# Antibody Fv swaps against a Comamonadaceae type III secretion system chaperone

Target chaperone: MPTLDFPGLVQRYCQSVRLPSPVLDNGALCVIEPEDSSAVILAWDEERDDVVIIVPLDTRSAELDRQQAHDILCAAFVGQNLRGAAVGIDPTTGVLTLWRRLAGEAASLSRLTLDIRNTIEVAQELRR

Starting Fv: VH: QVQLVQSGAEVKKPGESLKISCKGSGYTFTDDHIGWVRQKPGKGLEWVGIINPGLSLTRYSPSFQGLVTFSADKSSSTAYLQWSSLQASDTAIYYCARRDVRSYNAGLDVWGQGTTVTVSS VL: QSVLTQPPSASGTPGQRVTISCSGGSSNFRVYAINWYQQLPATAPKLLIYNNDKRPSGVSDRFSGSKSGTSASLAISGLQSVDEADYFCAAALFFLNRHLFGGGTKLTVL

Predicted complex (target, then binder):
């Protein structure tokens, strides 16, 4: 099976949205800031050959009450209210985090751009 | 009490093969991962890679890809590090260390005592 | 491949507080969990701090970790002669099984 050209794909994305050329760790990881203060983590899961898109939220899980946690879980059911994204807790920081996977065989500049945009927009909606 | 016990020191010549062992006890061997770390004489620590014995999944540091092989025997709770052809530059202490997956600890919380490998003519 | 930079040496006198820095070369550093290891002479390394600022059970509260931006620090308070050792930071990414060591800092207790 062809291997995803993850460095090339991310380079093209950054050029298309007028971001600086990305700094990649071993060709498999970078952090970009496509809009104001939000960080987007892009990773290549070489084992599964897919792109992992991760957007940390500002909220720590300890700050949620029971109803807020319940509402987030309902929104995340099959990704229905998160535009297909998943939500979880980063165990190293305790921060609520949106994430999604994009299969390498389906990864294109247009799909990556759409998935990043959708994930950022959901993050903005959850912050409101 | 969680322990990792490594096989004894080895003295080898260039071109020889070698397989060293790391036996875990005091925990469920297949629940956690075993990392391998190299330390050349007088130098710092270098990541070699990690094995998930439960799923037989391996990930090697780029510097070691193709140079070593990890394996594990679930029945004996033992992980292995193997070379097909040693070089003098492989002379080092090799540690195994556990990553406690269930606690979400990204660190290596239990270390073996190290296996000294000496490769010389 | 990311490079973690530590000072090659540090020193202090008994009772002092000493810090050892660990810095990454890019903003990618902020995504990593930073662990700290102590290596006493002729022994295996020991985990002192994991996930930036957490102490394993049995590690003295004289040791603390912090991380901000592209930098992390290990602080040792109430310095003791037994703290004379090599100290390594490591950058780890739990979900990709990635681990990378800094070059180490030799701490001397004067």

The site combines hydrophobic strand residues (target Leu29, Ile41, Ala43) with acidic loops (target Asp25, Glu47). The starting Fv meets it mainly through CDR-L1 and CDR-L3, while CDR-H2 reaches target Glu47. Numbering is sequential along each chain.

Every structure here, and every gain, loss or lack of change, is computed rather than measured. Each mutant is built on and compared with the baseline, the best design so far. Swaps come in groups, so their individual roles are inferences.

## Light-chain S26N/N28H/Y32S

Light-chain S26N/N28H/Y32S sharply decreases predicted affinity. In CDR-L1, Asn28 hydrogen-bonds to target Asp25 and the backbone of target Val23 and Val31, and Tyr32 also bonds to that aspartate. Histidine and serine keep none of these bonds, and the pose shifts. Light-chain position 26 has little contact to lose.

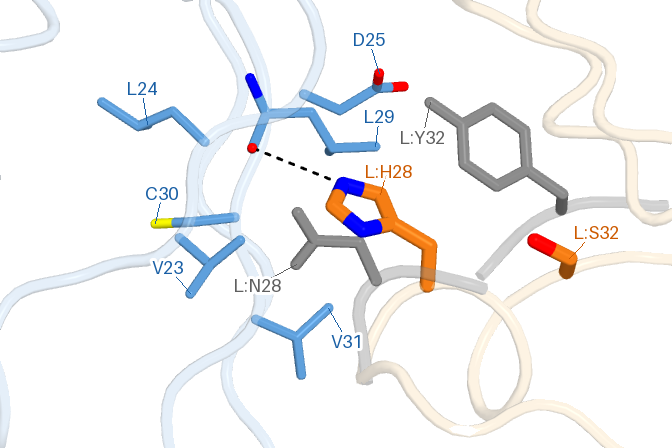
Light-chain N28H/Y32S near target Val23, Asp25 and Val31, with old side chains gray, new ones orange and target residues blue. The close-ups each come from a single predicted structure, whose polar contacts are dashed; only those that persist from model to model count as bonds in the text.

## Light-chain A92G/F94W/R98W

With light-chain A92G/F94W/R98W, predicted affinity increases, giving a new baseline. In CDR-L3, Trp98 trades arginine's bond to the target Asp25 backbone for packing against target Asp25, Asn26 and Leu29. Light-chain Trp94 reaches target Pro91 and Thr92, where phenylalanine had no lasting contact, while position 92 stays uninvolved. The broad indole rings plausibly bury more surface.

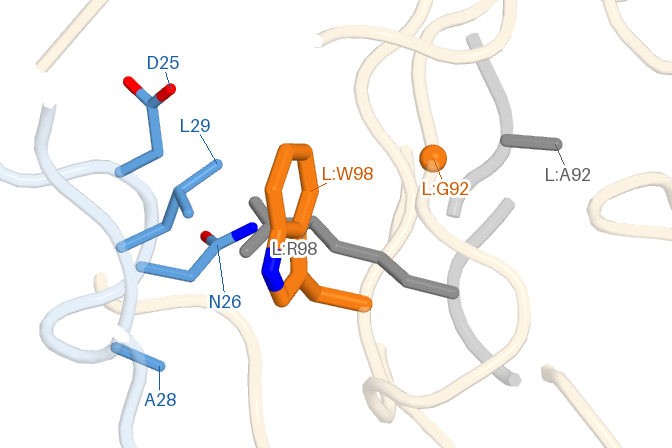
Light-chain R98W/A92G with target Asp25, Asn26 and Leu29.

## Light-chain S27T/Y32K

Light-chain S27T/Y32K is inferior by the score. Lysine replaces tyrosine's hydrogen bond to target Asp25 with a salt bridge, and the light-chain Ser2 backbone loses its bond there. Light-chain position 27 remains peripheral. Complementary charge apparently cannot replace a rigid ring bearing a hydroxyl.

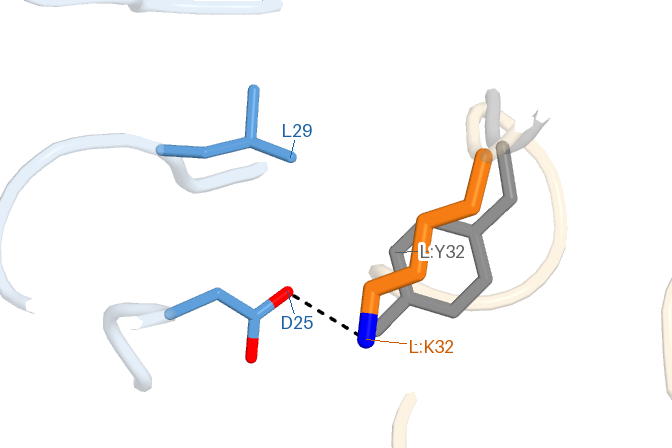
Light-chain Y32K with target Asp25 and Leu29.

## Heavy-chain S103G and light-chain V31A/H99F

Heavy-chain S103G with light-chain V31A/H99F increases predicted affinity and becomes the baseline. Light-chain Ala31 keeps valine's contact with target Ile41 but gives up target Val31. Light-chain Ser27 now meets that valine, and light-chain Tyr32 meets target Leu29, so the smaller residue may let CDR-L1 settle. The other swapped positions contact little or nothing.

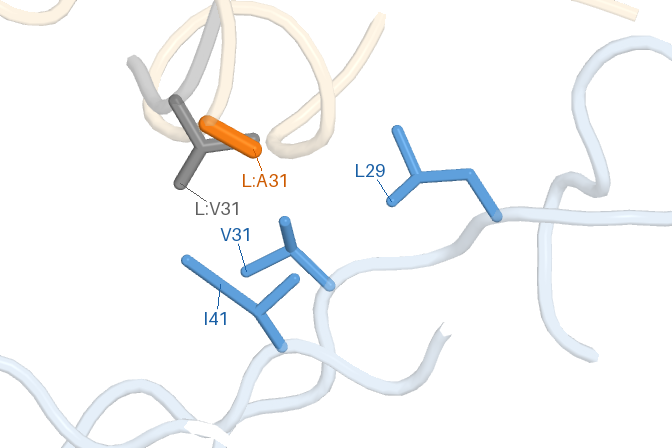
Light-chain V31A with target Leu29, Val31 and Ile41.

## Light-chain N28E/A31S/N97S

Predicted affinity decreases steeply for light-chain N28E/A31S/N97S. The complex cannot be modelled reliably, so new contacts are unknown. Glutamate would lack asparagine's donor amide and bring negative charge toward target Asp25. The other swaps alter residues that touched target Ile41 and bonded to target Glu47.

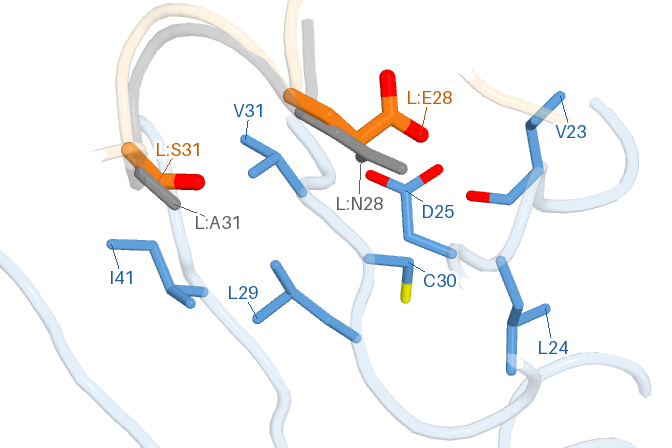
Light-chain N28E/A31S with target Asp25, Val31 and Ile41.

## Light-chain A33E/W94F/W98R

By the score, light-chain A33E/W94F/W98R is far inferior. Light-chain Arg98 pairs with target Glu46, abandoning tryptophan's spread over target Asp25, Asn26, Ala28 and Leu29, and the pose moves. Light-chain Phe94 retains target Pro91, while position 33 slides from target Thr92 to Thr93. The lost ring packing seems the likeliest cost.

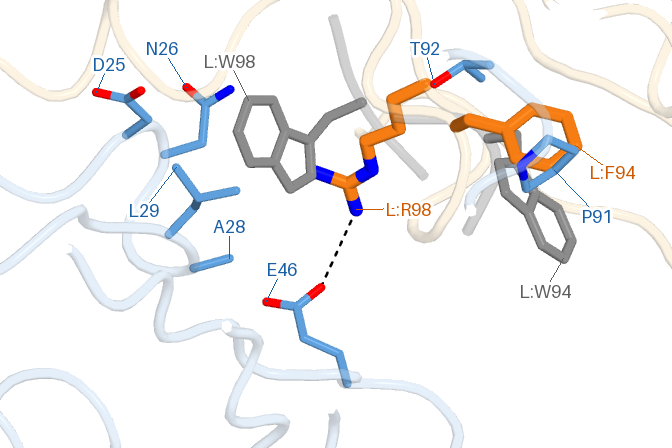
Light-chain W98R/W94F with target Asp25, Leu29, Glu46 and Pro91.

## Heavy-chain L57E and light-chain Y32H/F99Y

Heavy-chain L57E plus light-chain Y32H/F99Y decreases predicted affinity. In CDR-H2, glutamate replaces a leucine resting against target Glu47, probably causing repulsion. Light-chain His32 preserves the bond to target Asp25 but not the packing against target Leu29. Light-chain position 99 loses only a faint contact.

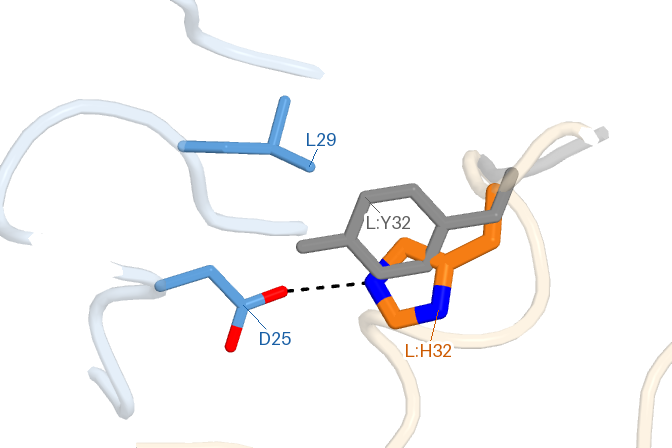
Light-chain Y32H with target Asp25 and Leu29.

## Light-chain A33E/N51T

Light-chain A33E/N51T is superior by the score and is carried forward. Both original residues lie against target Thr92, whereas the glutamate has no stable contact and the threonine only grazes it. These local changes do not explain the gain. It may arise across the interface, where heavy-chain His33 and Asn52 gain hydrogen bonds to target Glu47 and heavy-chain Leu55 closes against it.

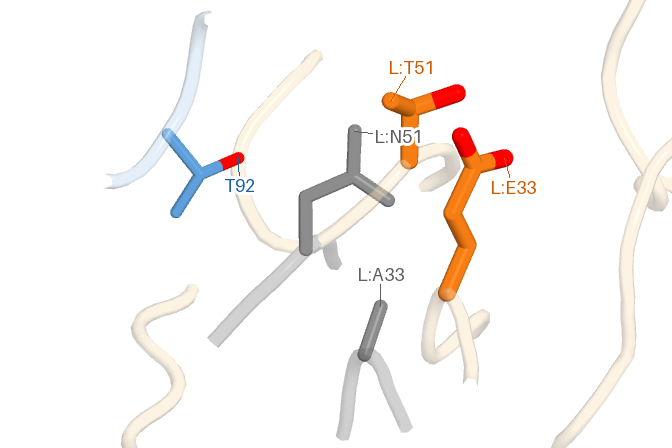
Light-chain N51T/A33E with target Thr92.

## Heavy-chain R59K and light-chain S27L/W98R

Combining heavy-chain R59K with light-chain S27L/W98R greatly decreases predicted affinity. Heavy-chain Arg59 bonds to the target Asn26 backbone and forms a salt bridge with target Glu46; lysine does neither. In an altered pose, light-chain Arg98 takes over that glutamate and tryptophan's packing disappears. New contacts from light-chain Leu27 to target Val31, Ile32 and Glu33 evidently fail to compensate.

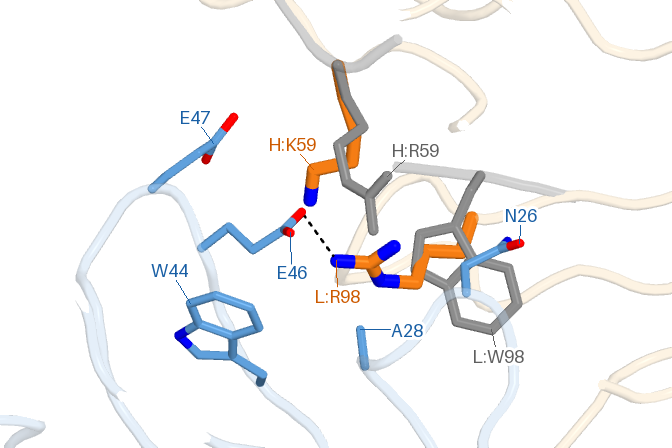
Light-chain W98R and heavy-chain R59K near target Asn26, Glu46 and Glu47, with the old binder laid onto the new pose.

## Heavy-chain H33Y and light-chain A31G/W94L

Heavy-chain H33Y with light-chain A31G/W94L is far inferior by the score. No dependable pose emerges. The light-chain swaps trim side chains that met target Leu29 and Ile41 (alanine) and target Arg48 (tryptophan), while the bulkier tyrosine may disrupt histidine's bond to target Glu47.

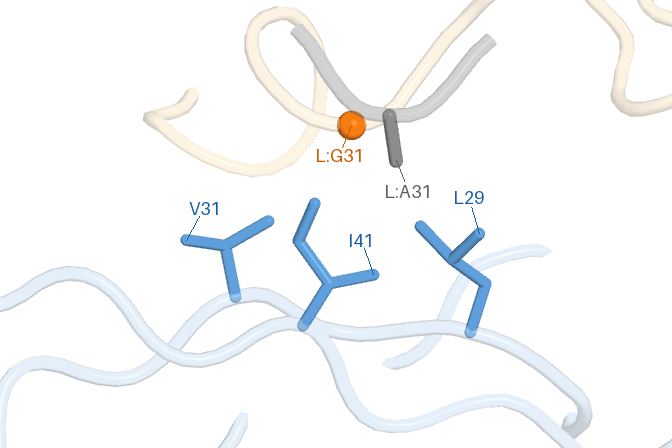
Light-chain A31G with target Leu29, Val31 and Ile41.

## Heavy-chain R59Y and light-chain Y32F/F95Y

For heavy-chain R59Y with light-chain Y32F/F95Y, predicted affinity decreases markedly. The Fv's placement is uncertain. The swaps remove the charge paired with target Glu46 and the hydroxyl bonded to target Asp25. They also add a hydroxyl where light-chain Phe95 sits against target Ala43, Asp45 and Val52, possibly crowding that patch.

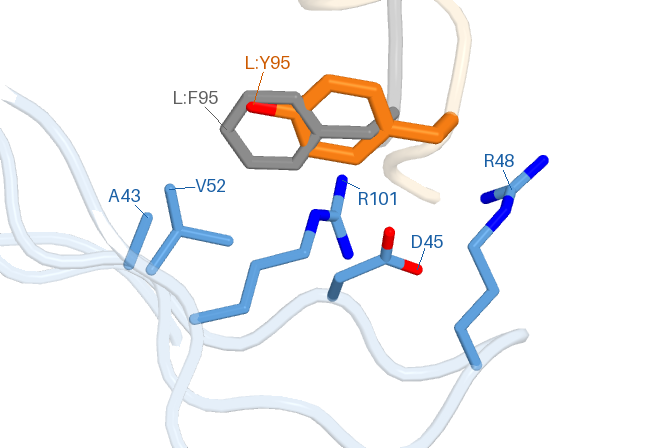
Light-chain F95Y near target Ala43, Asp45 and Val52, with the mutant laid onto the earlier design's pose.

## Heavy-chain R59K and light-chain A31V/L93M

Heavy-chain R59K with light-chain A31V/L93M scores as much inferior. Lysine keeps the salt bridge to target Glu46 but loses the target Asn26 backbone, suggesting that arginine's branched tip spans them better. Light-chain Val31 exchanges target Leu29 for target Val31, and light-chain position 93 stays marginal. Heavy-chain hydrogen bonds to target Glu47 also vanish.

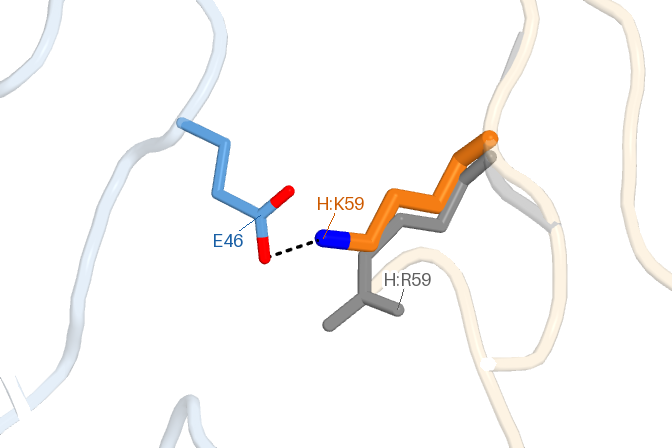
Heavy-chain R59K near target Glu46, with the old binder superimposed on the new pose.

## Light-chain A31V/W94L

Light-chain A31V/W94L brings a large decrease in predicted affinity. Valine again forfeits target Leu29, and leucine meets target Thr92 instead of tryptophan's partner, target Arg48. Heavy-chain His33 releases target Glu47, while light-chain Glu33 approaches the like-charged target Asp90. The cost may therefore extend beyond the swapped positions.

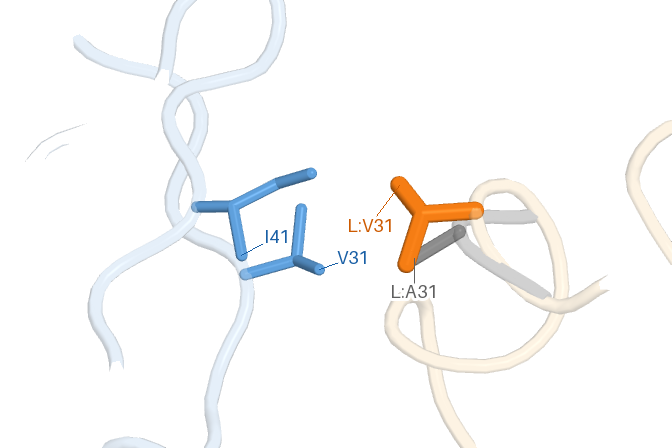
Light-chain A31V near target Val31 and Ile41, with the old binder overlaid on the new pose.

## Light-chain R30G/Y32T

With light-chain R30G/Y32T, predicted affinity decreases strongly. Glycine erases arginine's packing against target Val31 and Ala39. Threonine retains a hydroxyl but appears too short to use it as tyrosine does: it makes no bond to target Asp25 and merely brushes target Leu29.

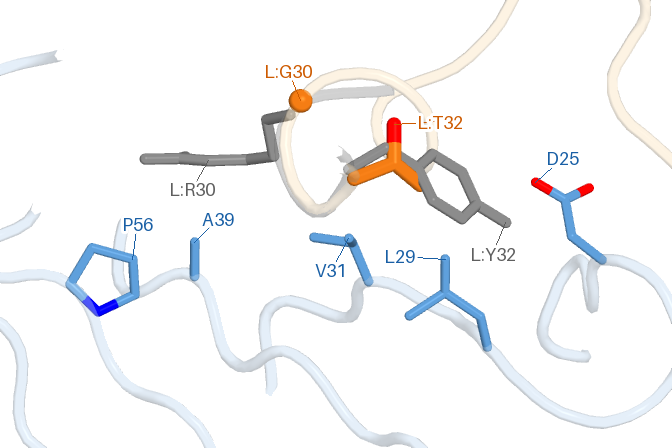
Light-chain Y32T/R30G with target Asp25, Leu29, Val31 and Ala39.

## Light-chain N28G/N97H/F99W

Light-chain N28G/N97H/F99W proves far inferior by the score. It yields no trustworthy complex. Light-chain positions 97 and 99 only skim the target in the baseline, so suspicion falls on glycine, which removes the side chain lodged among target Val23, Asp25 and Val31.

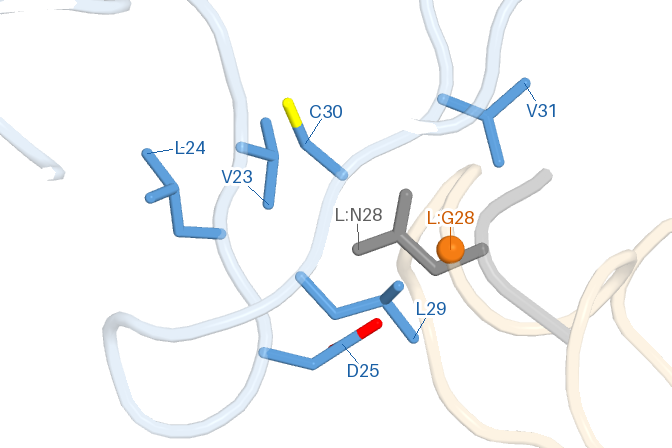
Light-chain N28G with target Val23, Asp25 and Val31.

## Light-chain N28Y/Y32G/F95M

Light-chain N28Y/Y32G/F95M decreases predicted affinity substantially. The binding mode is unresolved. Tyrosine is probably too large for asparagine's niche, glycine removes the ring covering target Asp25 and Leu29, and flexible methionine replaces the ring against target Ala43 and Val52.

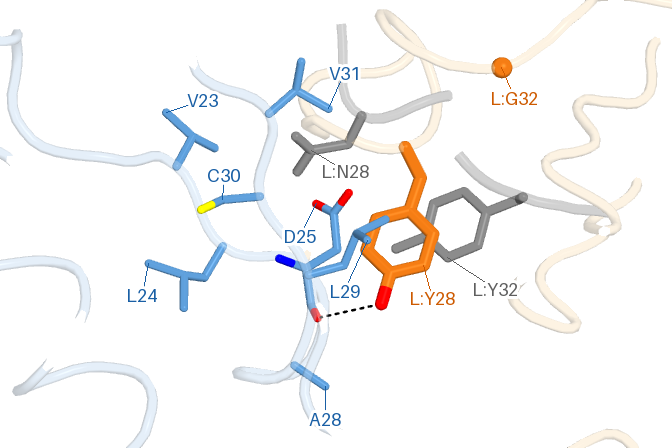
Light-chain N28Y/Y32G with target Val23, Asp25 and Leu29.

## Heavy-chain L55Y and light-chain S26M/W98G

Heavy-chain L55Y with light-chain S26M/W98G is greatly inferior by the score. Of tryptophan's broad footprint, glycine retains only a glancing contact with target Asn26, which is probably the main loss. Heavy-chain Tyr55 also loses leucine's contact with target Glu47, and light-chain Met26 finds no steady partner.

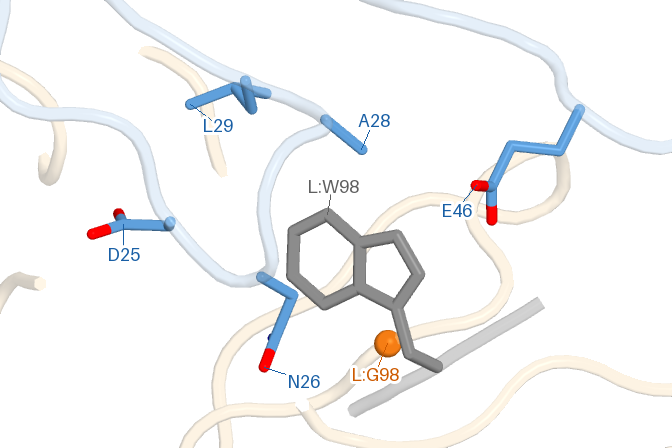
Light-chain W98G with target Asp25, Asn26, Ala28 and Leu29.

## Heavy-chain S103G and light-chain V31A/A33E/N51T/A92G/F94W/R98W/H99F

These accumulated swaps make the best design, the baseline since light-chain A33E/N51T. Its predicted affinity is far above the starting Fv's, and its interface is modelled with confidence.

Final Fv: VH: QVQLVQSGAEVKKPGESLKISCKGSGYTFTDDHIGWVRQKPGKGLEWVGIINPGLSLTRYSPSFQGLVTFSADKSSSTAYLQWSSLQASDTAIYYCARRDVRGYNAGLDVWGQGTTVTVSS VL: QSVLTQPPSASGTPGQRVTISCSGGSSNFRAYEINWYQQLPATAPKLLIYTNDKRPSGVSDRFSGSKSGTSASLAISGLQSVDEADYFCAAGLWFLNWFLFGGGTKLTVL

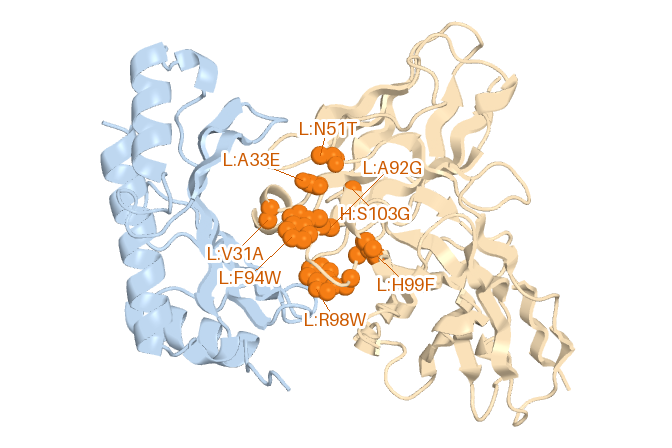
The final complex, with the target pale blue, the binder pale orange and side chains that differ from the start as orange spheres.

## What the target wants

Around target Asp25 and Leu29, the predictions favor neutral hydrogen bonding combined with aromatic packing. Light-chain Asn28 supplies a compact amide, Tyr32 a ring with a hydroxyl, and Trp98 a broad flat surface. Along the target strands, they favor small light-chain Ala31 against target Ile41, the long light-chain Arg30 against target Val31, and nonpolar light-chain Phe95 against target Ala43 and Val52.

At the target loop holding Glu46, Glu47 and Arg48, the preferred models pair heavy-chain Arg59 with the first glutamate. Heavy-chain His33 and Asn52 bond to the second, flanked by Leu55 and Leu57, while light-chain Trp94 lies against the target arginine.

The predictions disfavor mutants that replace light-chain Asn28, Tyr32 or Phe95, shrink either introduced tryptophan, replace heavy-chain Arg59, or put an acid beside target Glu47. Trading aromatic packing for a salt bridge also fares poorly. These preferences all come from combined swaps, so none is established for a single residue alone.